# Replacements in a minibinder against tRNA 2-thiouridine synthesizing protein E

The target is bacterial tRNA 2-thiouridine synthesizing protein E.

Target sequence: MPIIEYGSLKINVDDEGYLVNFDDWNEQVACALAEREGIEELTKERIDILKFVRDYYKKYNYFPILNAVCRNVHQPKNCVNEQFMDPLTAWKLAGLPKPDEDVINIIEYGQTPT

Starting binder: SPKAAAEQALRVAQVILDEADPAVIADDFEEVYDTLLRFAEKKGIGMRRELERFRRQIRRYRRRQ

Modelled complex:
């Protein structure tokens, strides 16, 4: 399995860059993943989102409701897209497993009015 | 499968609603309901009875907030 190195930190990721071991995550791991994804800085706003997303996933073993994320971290309604470009990037940096395509499509339908 | 994914999403939403998690509010579940309804209609999935039950659960939850 690929290993990315970040200082002295060695991080096991899969071929698509998803964290292999969920419990390996911390803020340094998040920074390493963010650098790989082209996000230059994990601000407090970004870290707050990632931590909430992880807590939600731990509790429900499922990806969070987006409006609940932004409200609970006290950020604007579209905070995930604003901070990470899209929910998939945010989930990856939070160390969540890759959702299948049907789950991604459901999430996207919730962001686009009919 | 699209149907299995939609059924799991509904199941998880119902678990969250039953736990009365303070991180979520009734409007969040209304958006999940609308999303799953649109998804099911687009994909031709028969979930109307389950979705209507979920909406009744949301209305009950809202009265207790």
């Amino acid at each position: 399995m690929p290993i990315i190195e970040y200082g002295s930190l060695k991080i096991n990721v899969d071929d698509e860059g998803y964290l292999v071991n969920f419990d390996d995550w911390n803020e340094q791991v998040a920074c390493a993943l963010a650098e790989r994804e082209g996000i230059e800085e994990l601000t407090k706003e970004r870290i707050d989102i990632l931590k909430f997303v992880r807590d939600y996933y731990k509790k429900y073993n499922y990806f969070p409701i987006l409006n609940a994320v932004c409200r609970n971290v006290h950020q604007p309604k579209n905070c995930v897209n604003e901070q990470f470009m899209d929910p998939l990037t945010a989930w990856k940096l939070a160390g969540l497993p890759k959702p299948d395509e049907d789950v991604i499509n459901i999430i996207e339908y919730g962001q686009t009015p009919t | 499968s699209p149907k299995a994914a939609a059924e799991q999403a509904l199941r998880v939403a119902q678990v969250i609603l039953d736990e009365a998690d303070p991180a979520v509010i009734a409007d969040d579940f209304e958006e999940v309901y609308d999303t799953l309804l649109r998804f099911a209609e687009k994909k031709g999935i028969g979930m109307r009875r389950e979705l209507e039950r979920f909406r009744r659960q949301i209305r009950r939850y809202r009265r207790r907030q």

All structures and effects described here come from computation, and none has been measured in the lab.

## A6S, I16T and D28E

This mutant is predicted to bind much more weakly than the starting design, which remains the parent. In the parent's helix 1, A6 grazes target I106, and I16 rests against target Y56 and Y60. Binder D28, in helix 2, forms a salt bridge with target R71.

The mutant has no reliable binding pose. Threonine offers the tyrosines less hydrophobic surface, and the longer glutamate may misplace the charge, but the three effects cannot be separated.

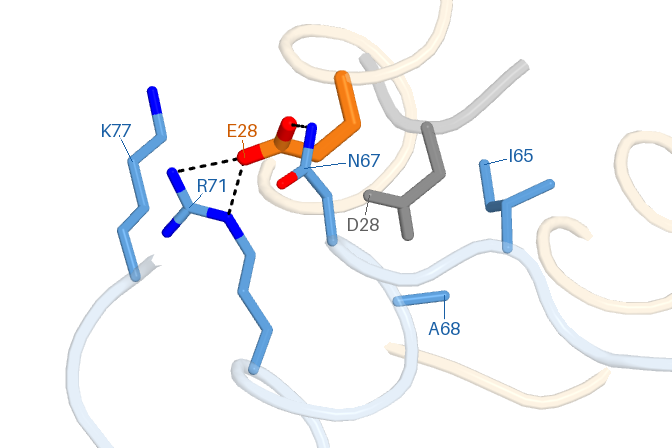
D28E, with the old side chain in gray, the new one in orange and target residues including N67, A68 and R71 in blue. These views use one predicted model apiece and draw its polar contacts as dashes; the discussion ignores those that don't recur across predictions.

## A6F, E31N and K43W

Together these replacements are predicted to be neutral, and they are not kept. Binder position 6 still only brushes target I106, while position 43 trades a marginal contact with target Y109 for one with N105, so neither new ring finds much to pack against. Binder E31 hydrogen-bonds to target N67, which N31 hardly reaches, and binder E19 loses its hydrogen bond to target Y60. These bonds may matter little, or their loss may be offset.

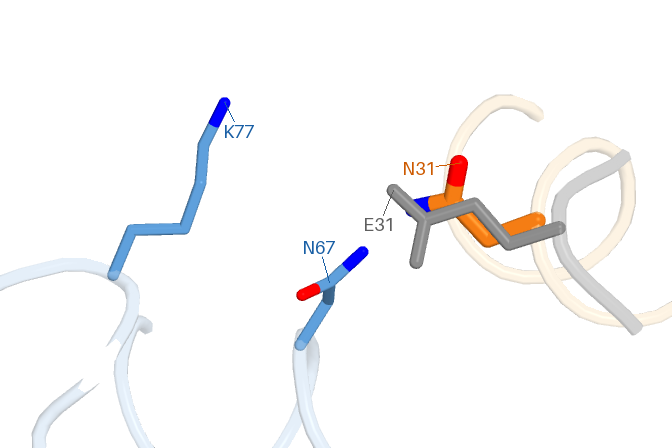
E31N beside target N67 and K77.

## A5L

A5L is computed to be strongly unfavorable. The alanine in helix 1 sits against target D102, and with leucine the binder cannot be placed with confidence. There is probably too little room for a branched hydrophobic side chain beside that aspartate.

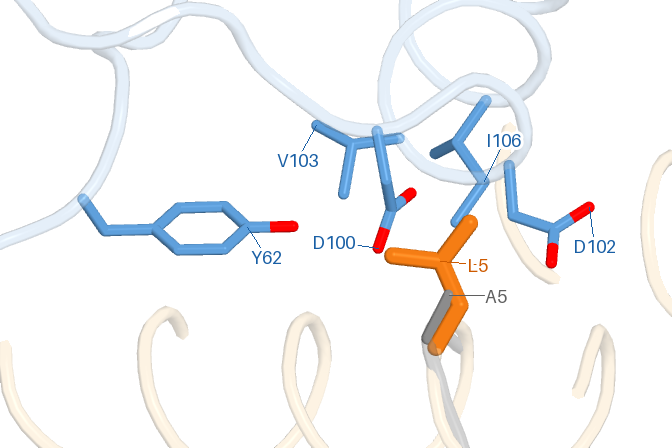
A5L laid onto the parent's pose, near target Y62, D102 and V103.

## V12S, E19S and D28N

The triple mutant is expected to be a far weaker binder. In the parent, V12 packs against target Y62, E19 pairs with target K59 and hydrogen-bonds to Y60, and D28 pairs with target R71. No dependable complex emerges for the mutant. It gives up a hydrophobic side chain and two negative charges at once, and any of these losses could be responsible.

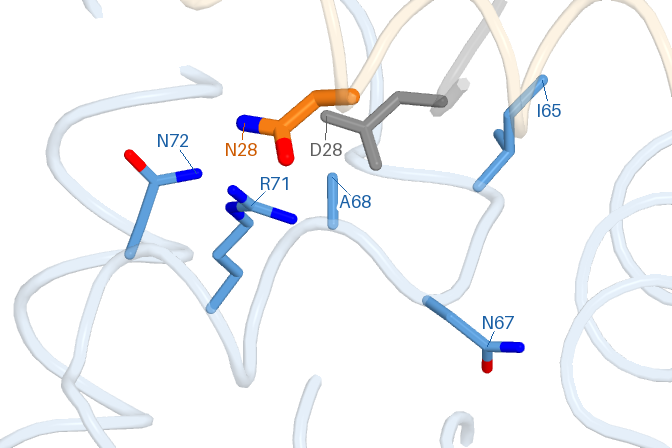
D28N with target N67, A68, R71 and N72.

## D28I

On its own, D28I is predicted to weaken binding greatly. Isoleucine cannot replace the aspartate's salt bridge to target R71, and the modelled pose becomes uncertain. This suggests that the charge pair matters, although a beta-branched side chain may also fit poorly in this part of helix 2.

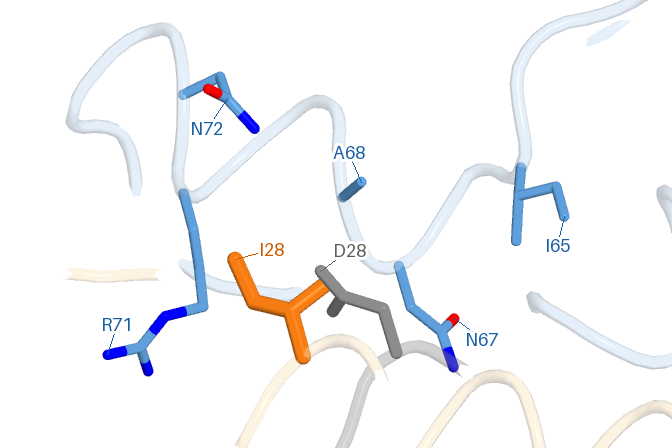
D28I among target I65, A68 and R71.

## P2K, Q8R and R38K

This mutant is predicted to bind more tightly and becomes the parent. In helix 1, R8 keeps the packing that Q8 has on target Y62 and adds a hydrogen bond to the backbone of target N61.

The other two positions loosen. Binder K2 only skims target D102, where proline packs, and K38 lacks the hydrogen bond from R38 to the backbone of target Y109. The long reach of R8 is a plausible source of the gain, but no mutant tests it alone.

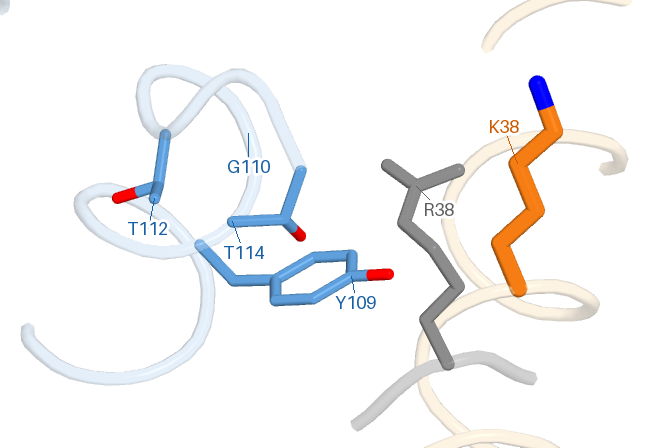
R38K near target Y109 and G110.

## F39Y

Predicted binding is essentially unchanged by F39Y, so the parent keeps phenylalanine. Either ring lies against target I106 and Y109 from helix 2, and the added hydroxyl appears to be tolerated without finding a partner.

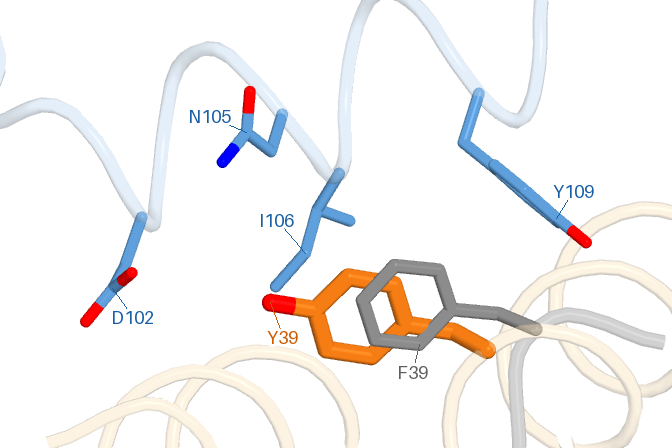
F39Y with target N105, I106 and Y109.

## V32A

V32A is predicted to be highly deleterious. The valine in helix 2 packs against target I65, and trimming it leaves no convincing pose. Alanine suits a helix well, so the likelier cause is the loss of hydrophobic contact.

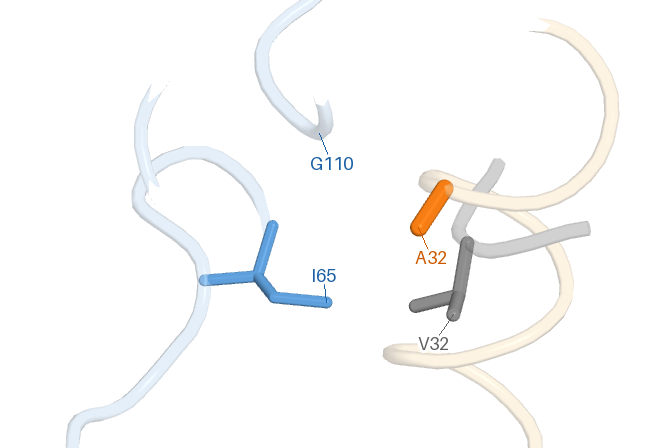
V32A with target I65 and G110.

## S1H

Histidine at the binder's first position is computed to be very unfavorable. The parent's S1 hydrogen-bonds through its backbone to target D102, whereas the mutant has no well-defined placement. Histidine has the same backbone, so that contact does not explain the result.

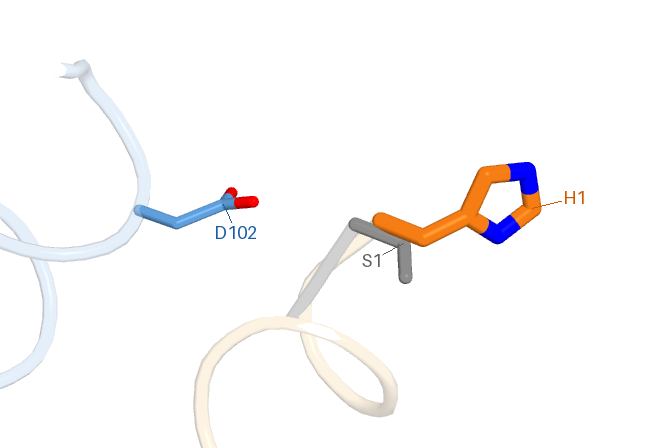
S1H superimposed on the parent's pose beside target D102.

## K38Y and F39V

With this pair, the binder is predicted to bind far more weakly. In the parent, K38 lightly touches target Y109, and F39 covers target I106 and Y109. The mutant cannot be reliably positioned. Valine probably falls short of the surface that the ring covers, though a bulky tyrosine at 38 may also interfere.

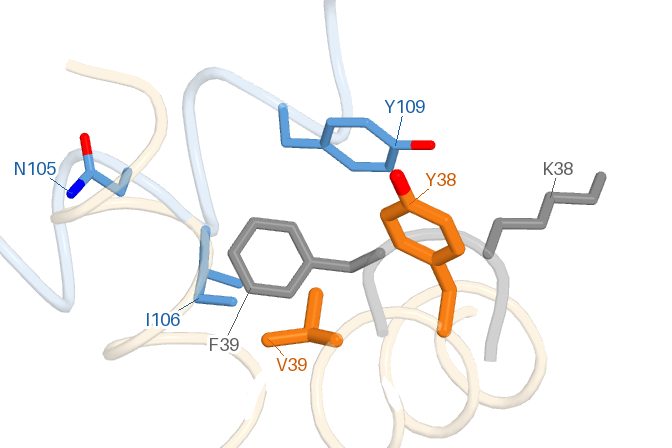
F39V and K38Y laid onto the parent's pose, with target N105, I106 and Y109.

## V24L and L36P

These replacements are predicted to weaken binding severely. Both original residues make only glancing contacts, loop residue V24 with target I65, A68 and R71, and L36 with target I106. The mutant nonetheless lacks a credible pose. Proline may disrupt helix 2 by removing a backbone hydrogen bond, but the leucine at 24 cannot be cleared of blame.

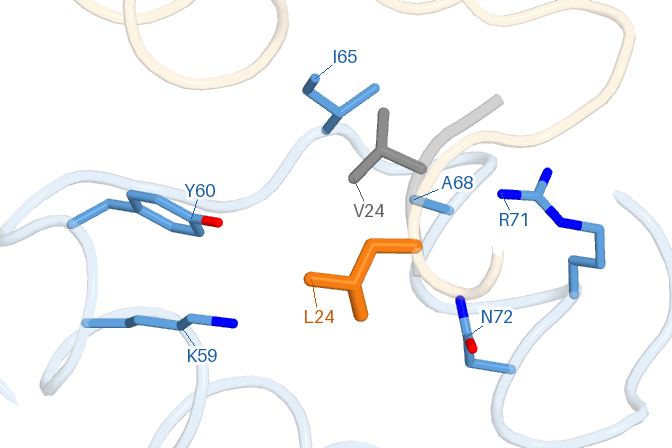
V24L overlaid on the parent's pose, near target Y60, I65, A68 and R71.

## D28W

The D28W mutant is expected to be a much weaker binder. The parent's aspartate tucks against target A68 while pairing with R71, and tryptophan yields no trustworthy complex. Like isoleucine, it removes the charge and adds bulk at a site that seems to suit a small acid.

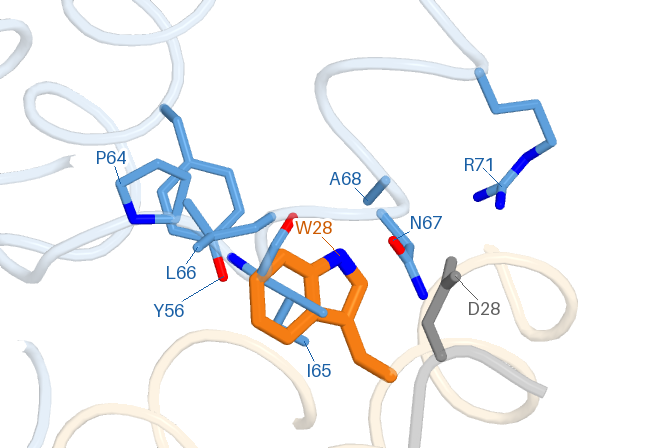
D28W laid onto the parent's pose, among target I65, A68 and R71.

## D28E and V32P

This combination is predicted to be strongly deleterious. It alters the binder residues facing target A68 and R71 (D28) and target I65 (V32), and no clear pose remains. Proline within helix 2 could be enough to explain that, so whether glutamate alone can stand in for D28 is unresolved.

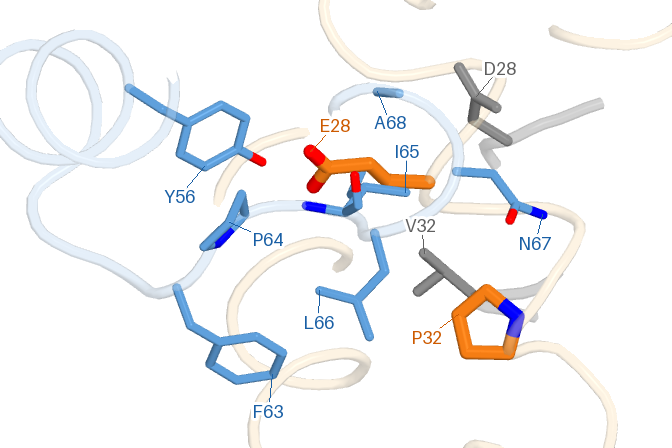
D28E and V32P placed on the parent's pose, with target I65, N67 and A68.

## T35I

T35I is predicted to strengthen binding and is carried forward. In the parent, this helix 2 threonine only grazes target Y109, whereas isoleucine packs onto target G110. Glycine leaves its backbone exposed, and a larger nonpolar side chain probably covers that surface better. The gain comes even though binder F29 loses its packing on target I65.

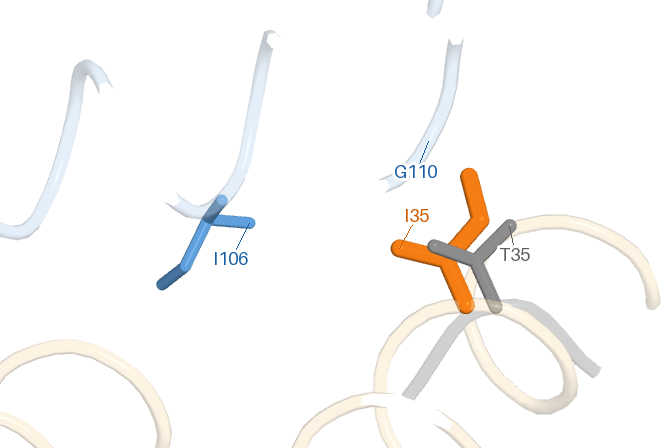
T35I beside target I106 and G110.

## K2Q and I25L

The double replacement is computed to be highly unfavorable. Locally, little changes: binder position 2 stays at the fringe of target D102, now also brushing N105, and L25 leans on target R71 as I25 does.

Elsewhere, binder A23 loses its packing on target F52, as does binder D28 on target I65, while binder E31 gains a salt bridge to target K77. The loop may have shifted, but the contacts do not clearly account for so large a drop.

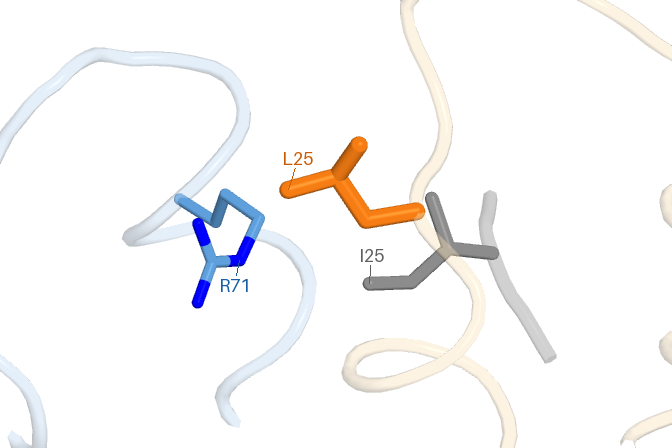
I25L next to target R71.

## I25D and F39Y

This pair is predicted to be beneficial, and the mutant becomes the parent. In the binder's loop, D25 keeps the packing of I25 on target R71 and adds a salt bridge to it. Binder Y39 covers target N105, I106 and Y109 just as phenylalanine does. Binder E31 also gains packing on target N67, while binder I16 loses it on target Y56.

Since F39Y alone is predicted to be neutral in an earlier parent, the gain probably comes from giving the target's arginine another acidic partner.

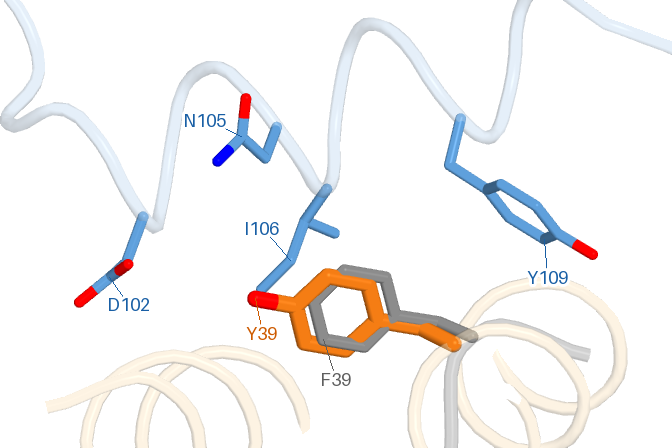
F39Y with target D102, N105, I106 and Y109.

## I16A, V24F and D27E

This mutant is predicted to bind much more weakly. Binder A16 still touches target Y60, and position 27 has no stable contact before or after. Binder F24 packs on target Y56, Y60, L66 and A68, far more than valine manages, and binder V12 and V15 also reach target Y60.

However, binder D21 stops packing on target Y60, and binder D25 on target R71. The ring may gain its contacts by pushing the rest of the loop out of place.

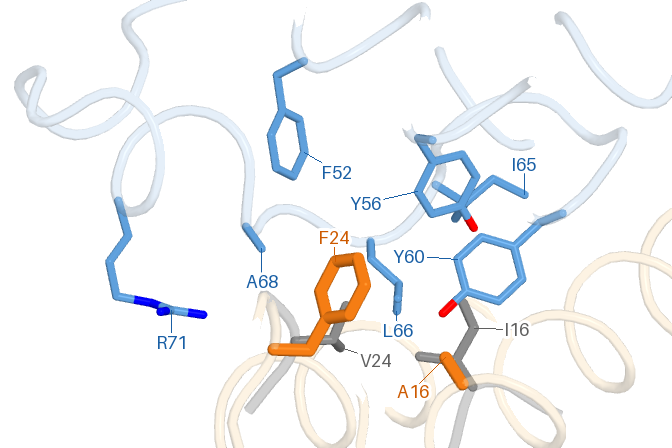
V24F and I16A with target F52, Y56, Y60, L66 and A68.

## I16A, A20G and V24F

These replacements are also predicted to weaken binding greatly, so the parent stands. Binder position 20 makes no lasting contact as alanine or glycine. Binder A16 stays on target Y60, joined by V12, and F24 packs on target Y56, L66 and A68. The same packing by binder D21 and D25 is lost again, which points to the shared I16A and V24F without distinguishing between them.

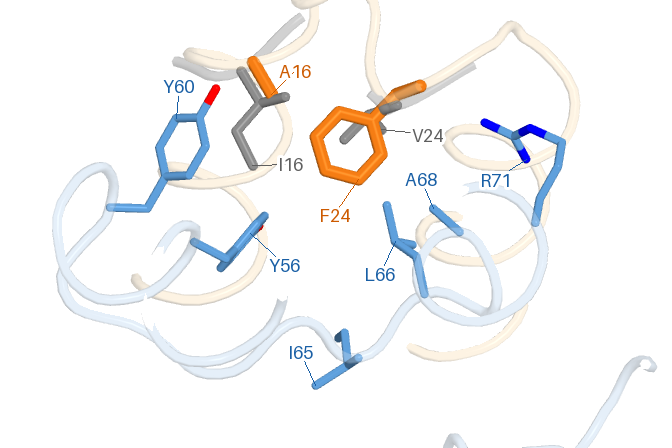
V24F and I16A with target Y56, Y60, L66, A68 and R71.

## The resulting design

The best design carries P2K, Q8R, I25D, T35I, R38K and F39Y. It is predicted to bind far more tightly than the start, with a confidently modelled interface.

Final binder: SKKAAAERALRVAQVILDEADPAVDADDFEEVYDILLKYAEKKGIGMRRELERFRRQIRRYRRRQ

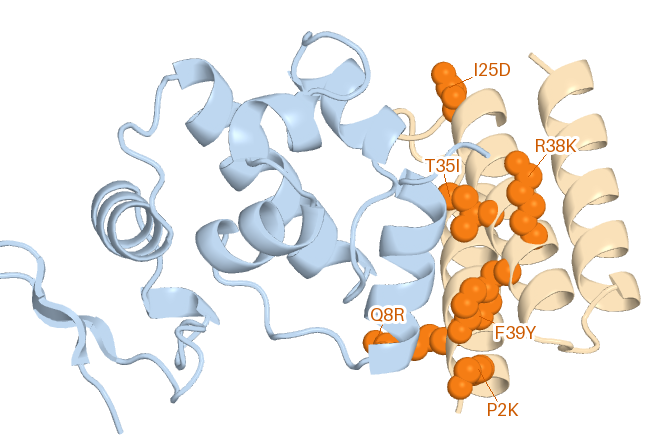
The final complex, with the target in pale blue, the binder in pale orange and side chains that differ from the start as orange spheres.

## What this target wants from a binder

The predictions favor short acidic side chains at binder positions 25 and 28, both paired with target R71. Along helix 2 they favor a hydrophobic face: valine at 32 on target I65, isoleucine at 35 on target I106 and G110, and either phenylalanine or tyrosine at 39 on target I106 and Y109.

In helix 1, the favored pattern is a small residue at 5 against target D102 and probably arginine at 8, reaching the backbone of target N61. Binder V12 and I16 supply nonpolar contact with target Y62 and Y60, though neither is tested alone. In the loop, binder D21 pairs with target K59, and the backbone of A23 bonds to target R71 and N72.

The predictions argue against leucine at 5, histidine at 1, a smaller residue at 32 and hydrophobic residues at 28. With less certainty, because they come with other replacements, they also disfavor proline in helix 2, smaller side chains at 16 or 39, and larger ones at 24.